Designing a minibinder for a YwqK family antitoxin

The target is a YwqK family antitoxin from a Rhodospirillales toxin-antitoxin system, possibly just one domain of it. All structures and changes in binding here are predictions, not measurements.

Target sequence: MRILYYFIRYTFKIKFRFSILFLIYFYPLDFGFAESILIDDLVMREGKYYKIFSNTPFTGHVTGILNGKIKDGKWEGIWKHFYKNGPLGSKIYYENGKKEGPFETYHGNGQVLSRGNYKNGLLHGILEIYDIHGKLKVQRFFKNGSENIQK

Starting 64-residue binder: MDLEKIKERIFKLFGKDLPKAIASIIEIIGSNEPKEKKRKILEEIAEYIKKNEDYEFLYYFIMH

Here is the predicted structure of the unmutated complex.
């Protein structure tokens, strides 16, 4: 079933007659699967993640107790880290390798430990920190990573 | 701000009062201290946390 490859290529004004028969011969190629890897099997070079023997920035899924996506060597989307005994420890959003948007961290019992927001990798807005019983213990205000005390 | 004293307080607070430990880390992050001085102290705190496997997720919170 090589026909599928031609279907992908026809949008580049490729002559249709190269077409169905050509795709049939290349049928075995898989599409859409993200490569999965452990974070410890990646190396950081010049601000990007690579597989140890690759010159191409990694794109795929990091699996395990720390998991999330990497796109072109940079953390992307939701990243999660779990306690060793199973519960969620943290949930942090990334965009192009920078923390961006809401985050939460948790106590081992599932109660929120901290919550806040990042903008361009910097704390921004309200930061809340809770004890293990759900009581708010600390509230701080940030703008561009610096504490901003409202008057 | 005496970052070494705050660091020592953070180490004592882990396992005893986690909210206060985290608040003290955030105080360092949000302080007006020189960027390189903060980075050095935060790296020391992050390495301490990494050795405590119960809070390894905080290492990534601080370093990434």
């Amino acid at each position: 079933m090589r026909i599928l490859y031609y279907f992908i290529r026809y949008t580049f004004k490729i002559k249709f007659r190269f077409s169905i028969l050509f795709l049939i011969y290349f049928y075995p190629l898989d599409f859409g699967f993200a490569e999965s890897i452990l974070i410890d099997d990646l190396v950081m070079r010049e601000g990007k993640y690579y597989k140890i023997f690759s010159n191409t920035p990694f794109t795929g899924h990091v699996t395990g107790i720390l998991n999330g996506k990497i796109k072109d060597g940079k953390w992307e989307g939701i990243w999660k880290h779990f306690y060793k005994n199973g519960p969620l420890g943290s949930k942090i959003y990334y965009e192009n390798g920078k923390k961006e948007g809401p985050f939460e961290t948790y106590h081992g019992n599932g109660q929120v430990l901290s919550r806040g927001n990042y903008k361009n990798g910097l704390l921004h807005g309200i930061l809340e920190i809770y004890d293990i019983h759900g009581k708010l213990k600390v509230q701080r205000f940030f703008k561009n990573g610096s504490e901003n005390i409202q008057k | 701000m005496d970052l070494e004293k705050i660091k020592e307080r953070i180490f004592k607070l882990f396992g005893k009062d986690l909210p206060k430990a985290i608040a003290s880390i955030i105080e360092i992050i949000g302080s007006n201290e020189p960027k390189e001085k903060k980075r050095k102290i935060l790296e020391e705190i992050a390495e301490y946390i990494k050795k405590n496997e119960d809070y390894e997720f905080l290492y990534y919170f601080i370093m990434h």

The binder lays two helices across the target's strands. From helix 2, L18, P19, I22, A23 and I26 cover a largely hydrophobic patch that includes target L113, L127, I129, V138 and F142. From helix 4, E56, F57 and Y60 gather around target H81, while F61 meets target I92, F103 and Y118. Binder E53 forms a salt bridge with target K84, and the terminal H64 rests against target W75 and Y94. Each variant is made from, and compared with, the best design so far.

1. Q: What does F61→Y do in helix 4? A: It ranks better and is carried forward. Tyrosine keeps phenylalanine's contacts with target I92, F103 and Y118, adds T105, and trades a backbone hydrogen bond to K99 for packing against it. A new hydrogen bond to target Y118 may help, though contacts also shift along helix 2.

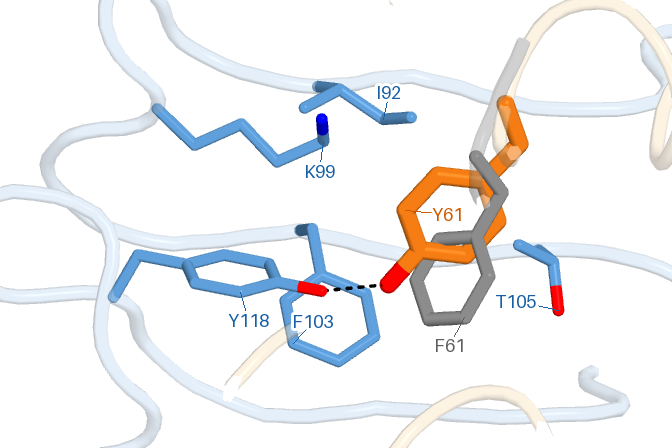
F61→Y beside target I92, K99, F103, T105 and Y118, with the old side chain gray, the new one orange and target residues blue. Each close-up shows one of several predicted models, with close polar atoms joined by dashes; only those that persist from model to model count as bonds in the text.

2. Q: How does Y61→Q compare? A: The ranking is about the same, so tyrosine stays. Glutamine gives up packing on target F103, T105 and Y118, but still touches I92, keeps the hydrogen bond to Y118 and restores the backbone bond to K99. An aromatic ring seems unnecessary here.

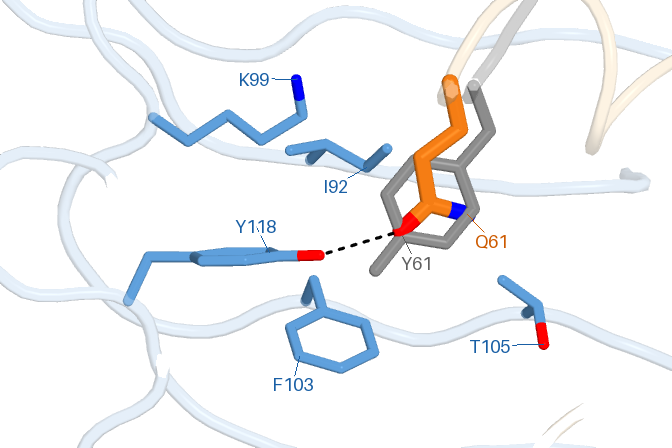
Y61→Q with target I92, K99, F103, T105 and Y118.

3. Q: What follows from Y60→L, also in helix 4? A: The calculation has no real preference, and Y60 remains. The smaller leucine holds on to target H81 but loses L66, suggesting that the L66 contact is dispensable.

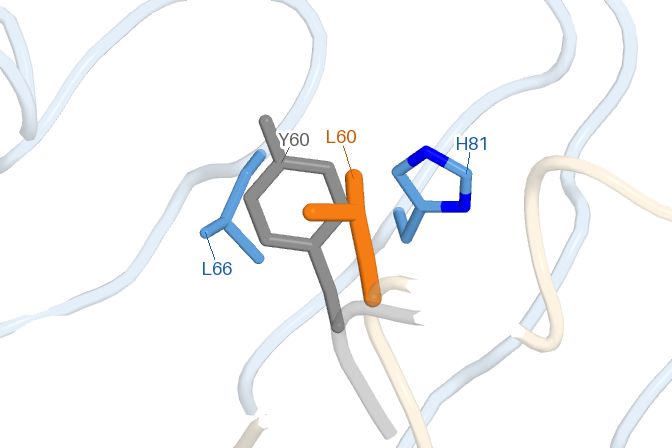
Y60→L with target L66 and H81.

4. Q: How does G30→L fare in helix 2? A: It is far less likely to bind, by the model, and is dropped. Glycine's backbone hydrogen-bonds to the backbone of target L123. Leucine loses that bond and lies against target F142 instead, while binder A23, I26 and E27 lose contacts. The side chain probably prevents the close approach that glycine allows.

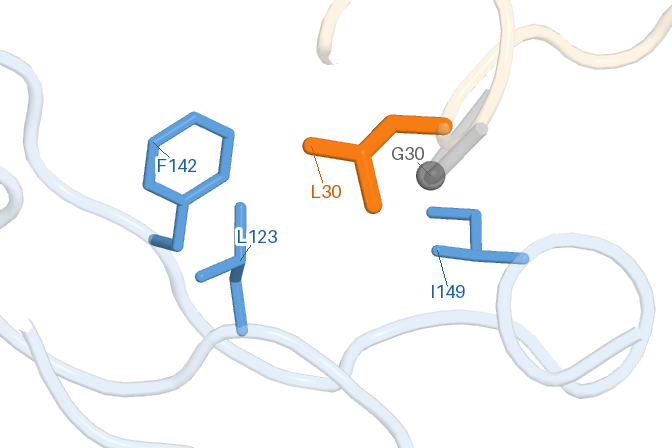
G30→L with target L123, F142 and I149, the old binder overlaid on the new pose.

5. Q: What about Y61→M? A: Methionine outperforms tyrosine in silico and is adopted. It packs against target I92, F103 and Y118 and regains the backbone bond to K99, while losing T105 and the hydrogen bond to Y118, which is thus optional. A flexible nonpolar chain may fit this hydrophobic site well. Phenylalanine had the same partners, however, so contacts alone do not explain the preference.

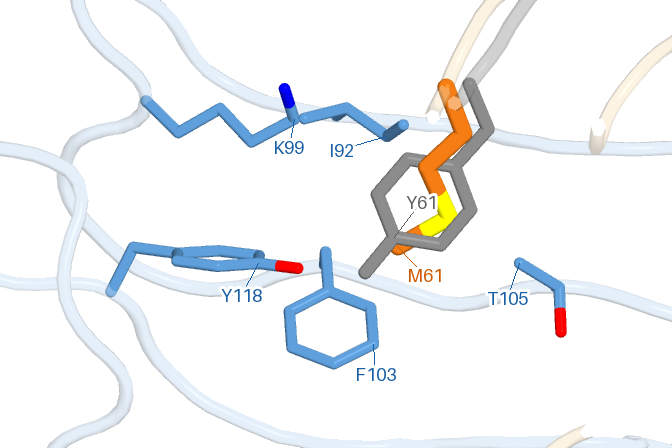
Y61→M with target I92, K99, F103, T105 and Y118.

6. Q: What is the effect of I26→V in helix 2? A: It ranks far worse, so I26 stays. Both residues touch target F103, L123 and L127, leaving no lost partner to account for the drop. Valine is one carbon shorter and plausibly fills this hydrophobic hollow less snugly.

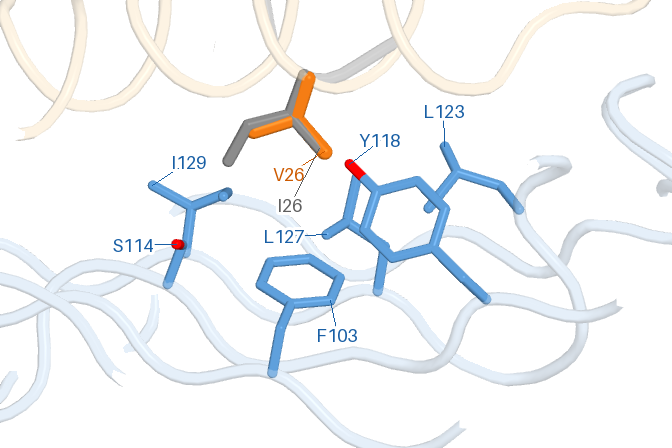
I26→V among target residues including F103, L123 and L127.

7. Q: How does Y55→W do in the loop before helix 4? A: It is expected to hurt binding and is set aside. Tyrosine only grazes target Y83, and tryptophan finds no lasting partner on the target. So small a change in contact does not explain the result.

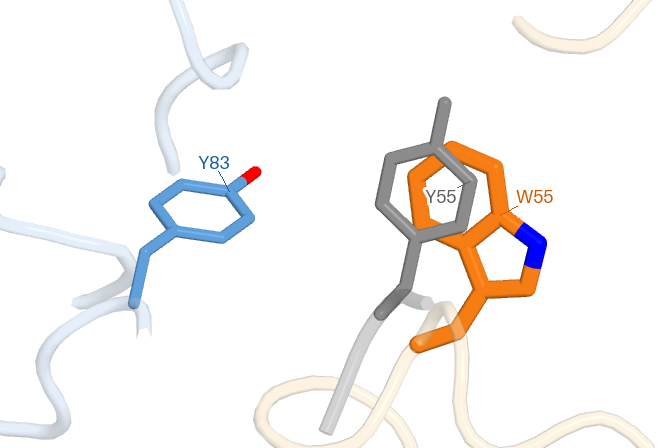
Y55→W with target Y83.

8. Q: What happens with G30→M? A: The variant underperforms in silico, and glycine is kept. Methionine reaches target F142 and G145, but the backbone bond to L123 disappears, and binder I26 loses target F103 and L123. The penalty is milder than with leucine, perhaps because methionine bends more easily, but both results suggest there is little room for a side chain.

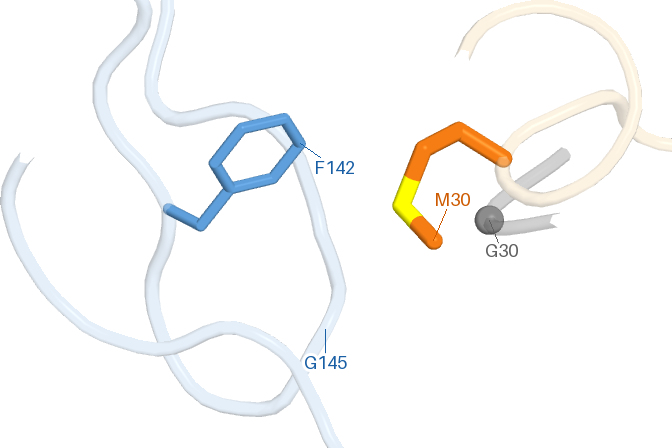
G30→M with target F142 and G145, the old binder overlaid on the new pose.

9. Q: Where does I22→A, in helix 2, leave the design? A: The calculation strongly disfavors it, so I22 remains. Isoleucine sits against target L113, which alanine hardly reaches. Binder L18 picks up a contact with that residue, but apparently cannot replace the missing hydrophobic bulk.

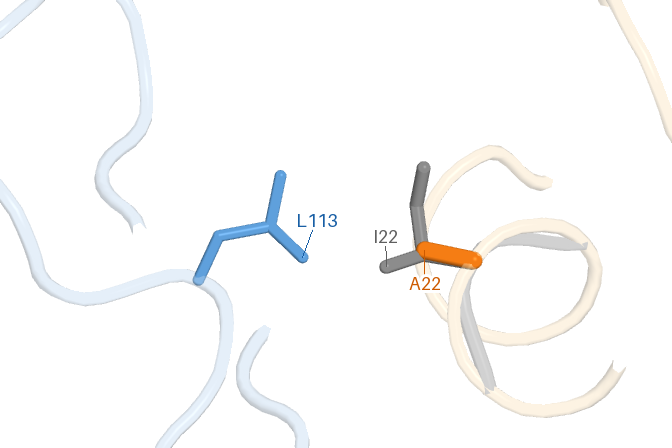
I22→A with target L113.

10. Q: What comes of D54→E + F57→P, around the start of helix 4? A: The pair is more likely to bind, by the model, and both mutations are carried forward. Position 54 only brushes target Y83 before and after. Proline keeps phenylalanine's contacts with target H81, Y83, G89 and T105, losing S90, and its rigid ring may suit the first turn of a helix. Elsewhere, binder I22 gains target I129 and binder N32 gains target L122, while binder H64 loses a hydrogen bond to target Y49. Neither mutation is tested alone, so neither can take the credit.

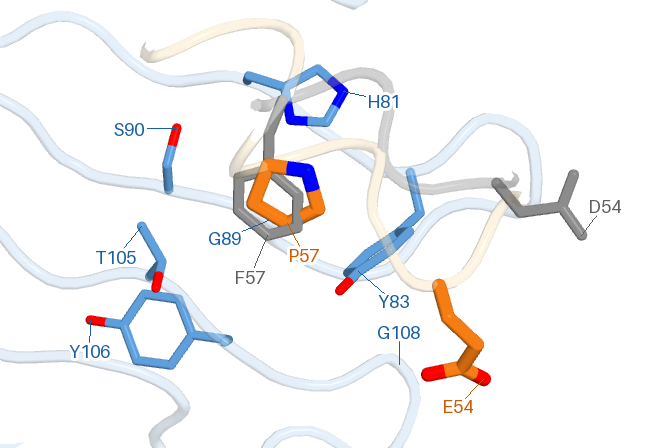
D54→E + F57→P with target residues including H81, Y83, G89, S90 and T105.

11. Q: How does I22→L + L58→I, in helices 2 and 4, compare? A: It ranks about level and is not adopted. L22 keeps target L113 but loses I129, while position 58 goes from no stable contact to skimming target T105 and L113. Taken with the alanine result, this suggests that 22 needs bulk more than an exact shape, though the two mutations could offset each other.

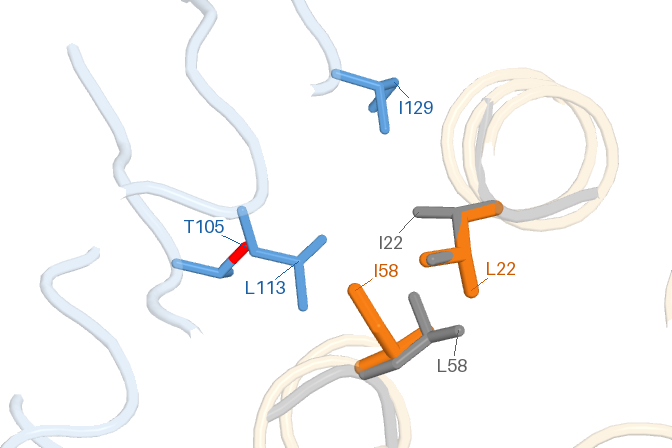
I22→L + L58→I with target T105, L113 and I129.

12. Q: What does the loop mutation E53→D do? A: Predicted binding hardly changes, and E53 stays. By this stage glutamate only grazes target Y83, whereas aspartate forms a salt bridge with target K84. Such charge pairs compete with water, which may be why this one adds little.

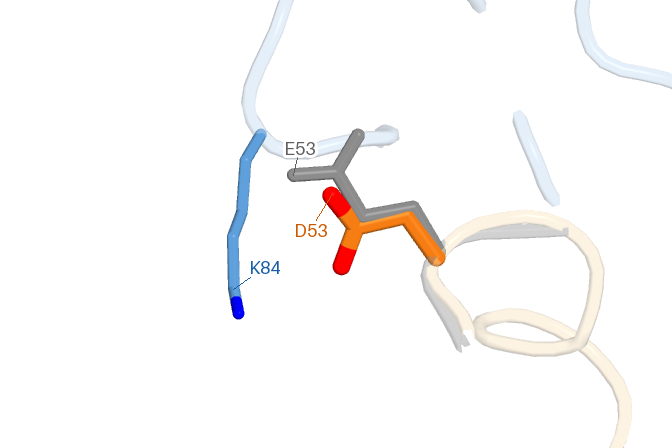
E53→D with target K84.

13. Q: And N32→D, in the loop after helix 2? A: It is neither favored nor disfavored, so N32 is retained. The two similarly shaped side chains both lie against target L122, and the added negative charge finds no partner.

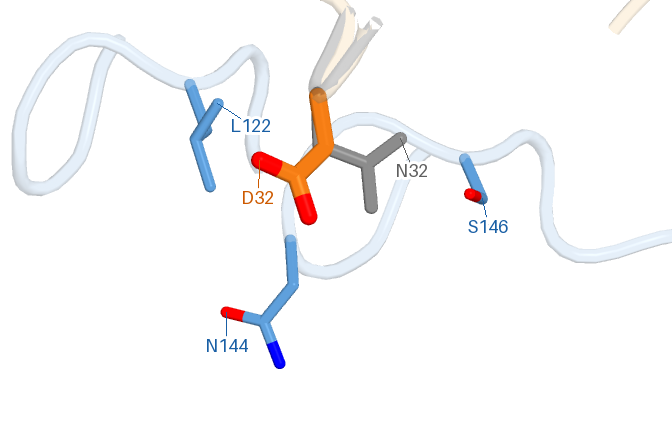
N32→D with target L122, N144 and S146.

14. Q: How does E56→M fare in helix 4? A: It performs about equally in silico, and E56 stays. Glutamate hydrogen-bonds to target H81 and the backbone of K84, and packs against Y83 and K84. Methionine merely brushes H81. Binder E53 takes over the Y83 and K84 contacts, which may make up for the loss.

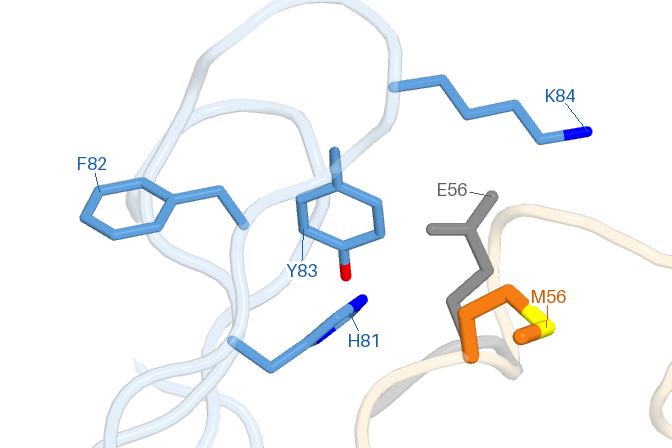
E56→M with target H81, F82, Y83 and K84.

15. Q: What results from H64→P at the binder's C-terminus? A: It is expected to hurt binding greatly, and H64 is kept. Histidine nestles against target L66 and W75, and its backbone hydrogen-bonds to target Y94 and K99. Proline retains just a faint touch on K99. The binder shifts, and its E27 loses a salt bridge with target R140, suggesting that the terminus helps anchor the whole pose.

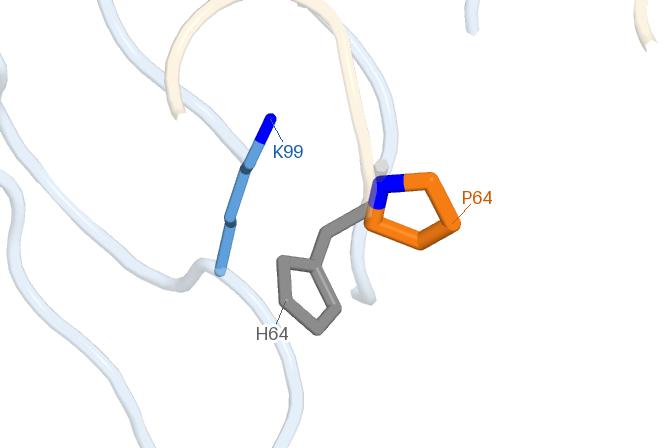
H64→P with target K99, the old binder overlaid on the new pose.

16. Q: What does S24→Y do in helix 2? A: The ranking barely moves, and S24 remains. Serine and tyrosine alike only skim target R140, so the larger ring probably has little to grip.

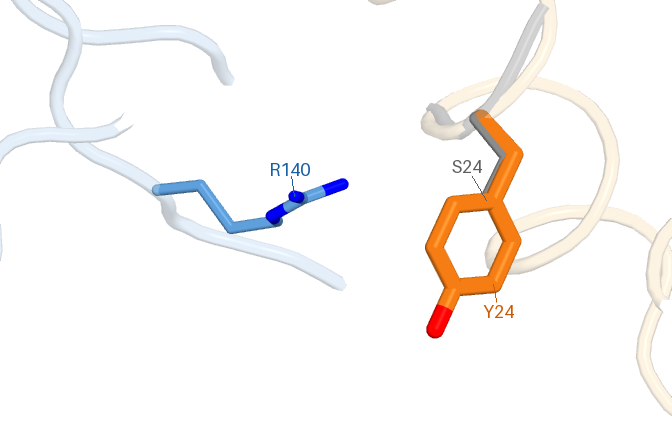
S24→Y with target R140.

The best design overall is variant 10, carrying D54→E + F57→P + F61→M relative to the start. It ranks far better than the starting binder, and its interface is predicted with confidence.

Final sequence: MDLEKIKERIFKLFGKDLPKAIASIIEIIGSNEPKEKKRKILEEIAEYIKKNEEYEPLYYMIMH

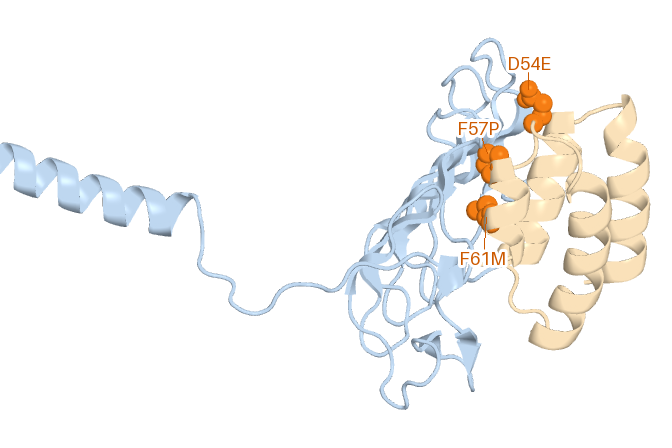
The final complex, with the target pale blue, the binder pale orange and side chains that differ from the start as orange spheres.

For this target, the predictions favor a binder anchored through both helices. Helix 2 wants a bulky aliphatic residue at 22 against target L113 and I129, isoleucine at 26 against target F103, L123 and L127, and glycine at 30 so that its backbone can bond to target L123. At the end of helix 4, methionine is the best residue tried at 61, facing target I92, F103 and Y118, and histidine at 64 appears to secure the terminus beside target L66 and W75. Proline at 57, near target H81 and Y83, is favored in combination with glutamate at 54.

Positions 24, 32, 53, 56 and 60 tolerate the mutations tried, without predicted gain. The calculations advise against shrinking 22 or 26, adding a bulky side chain at 30, or placing tryptophan at 55 or proline at 64.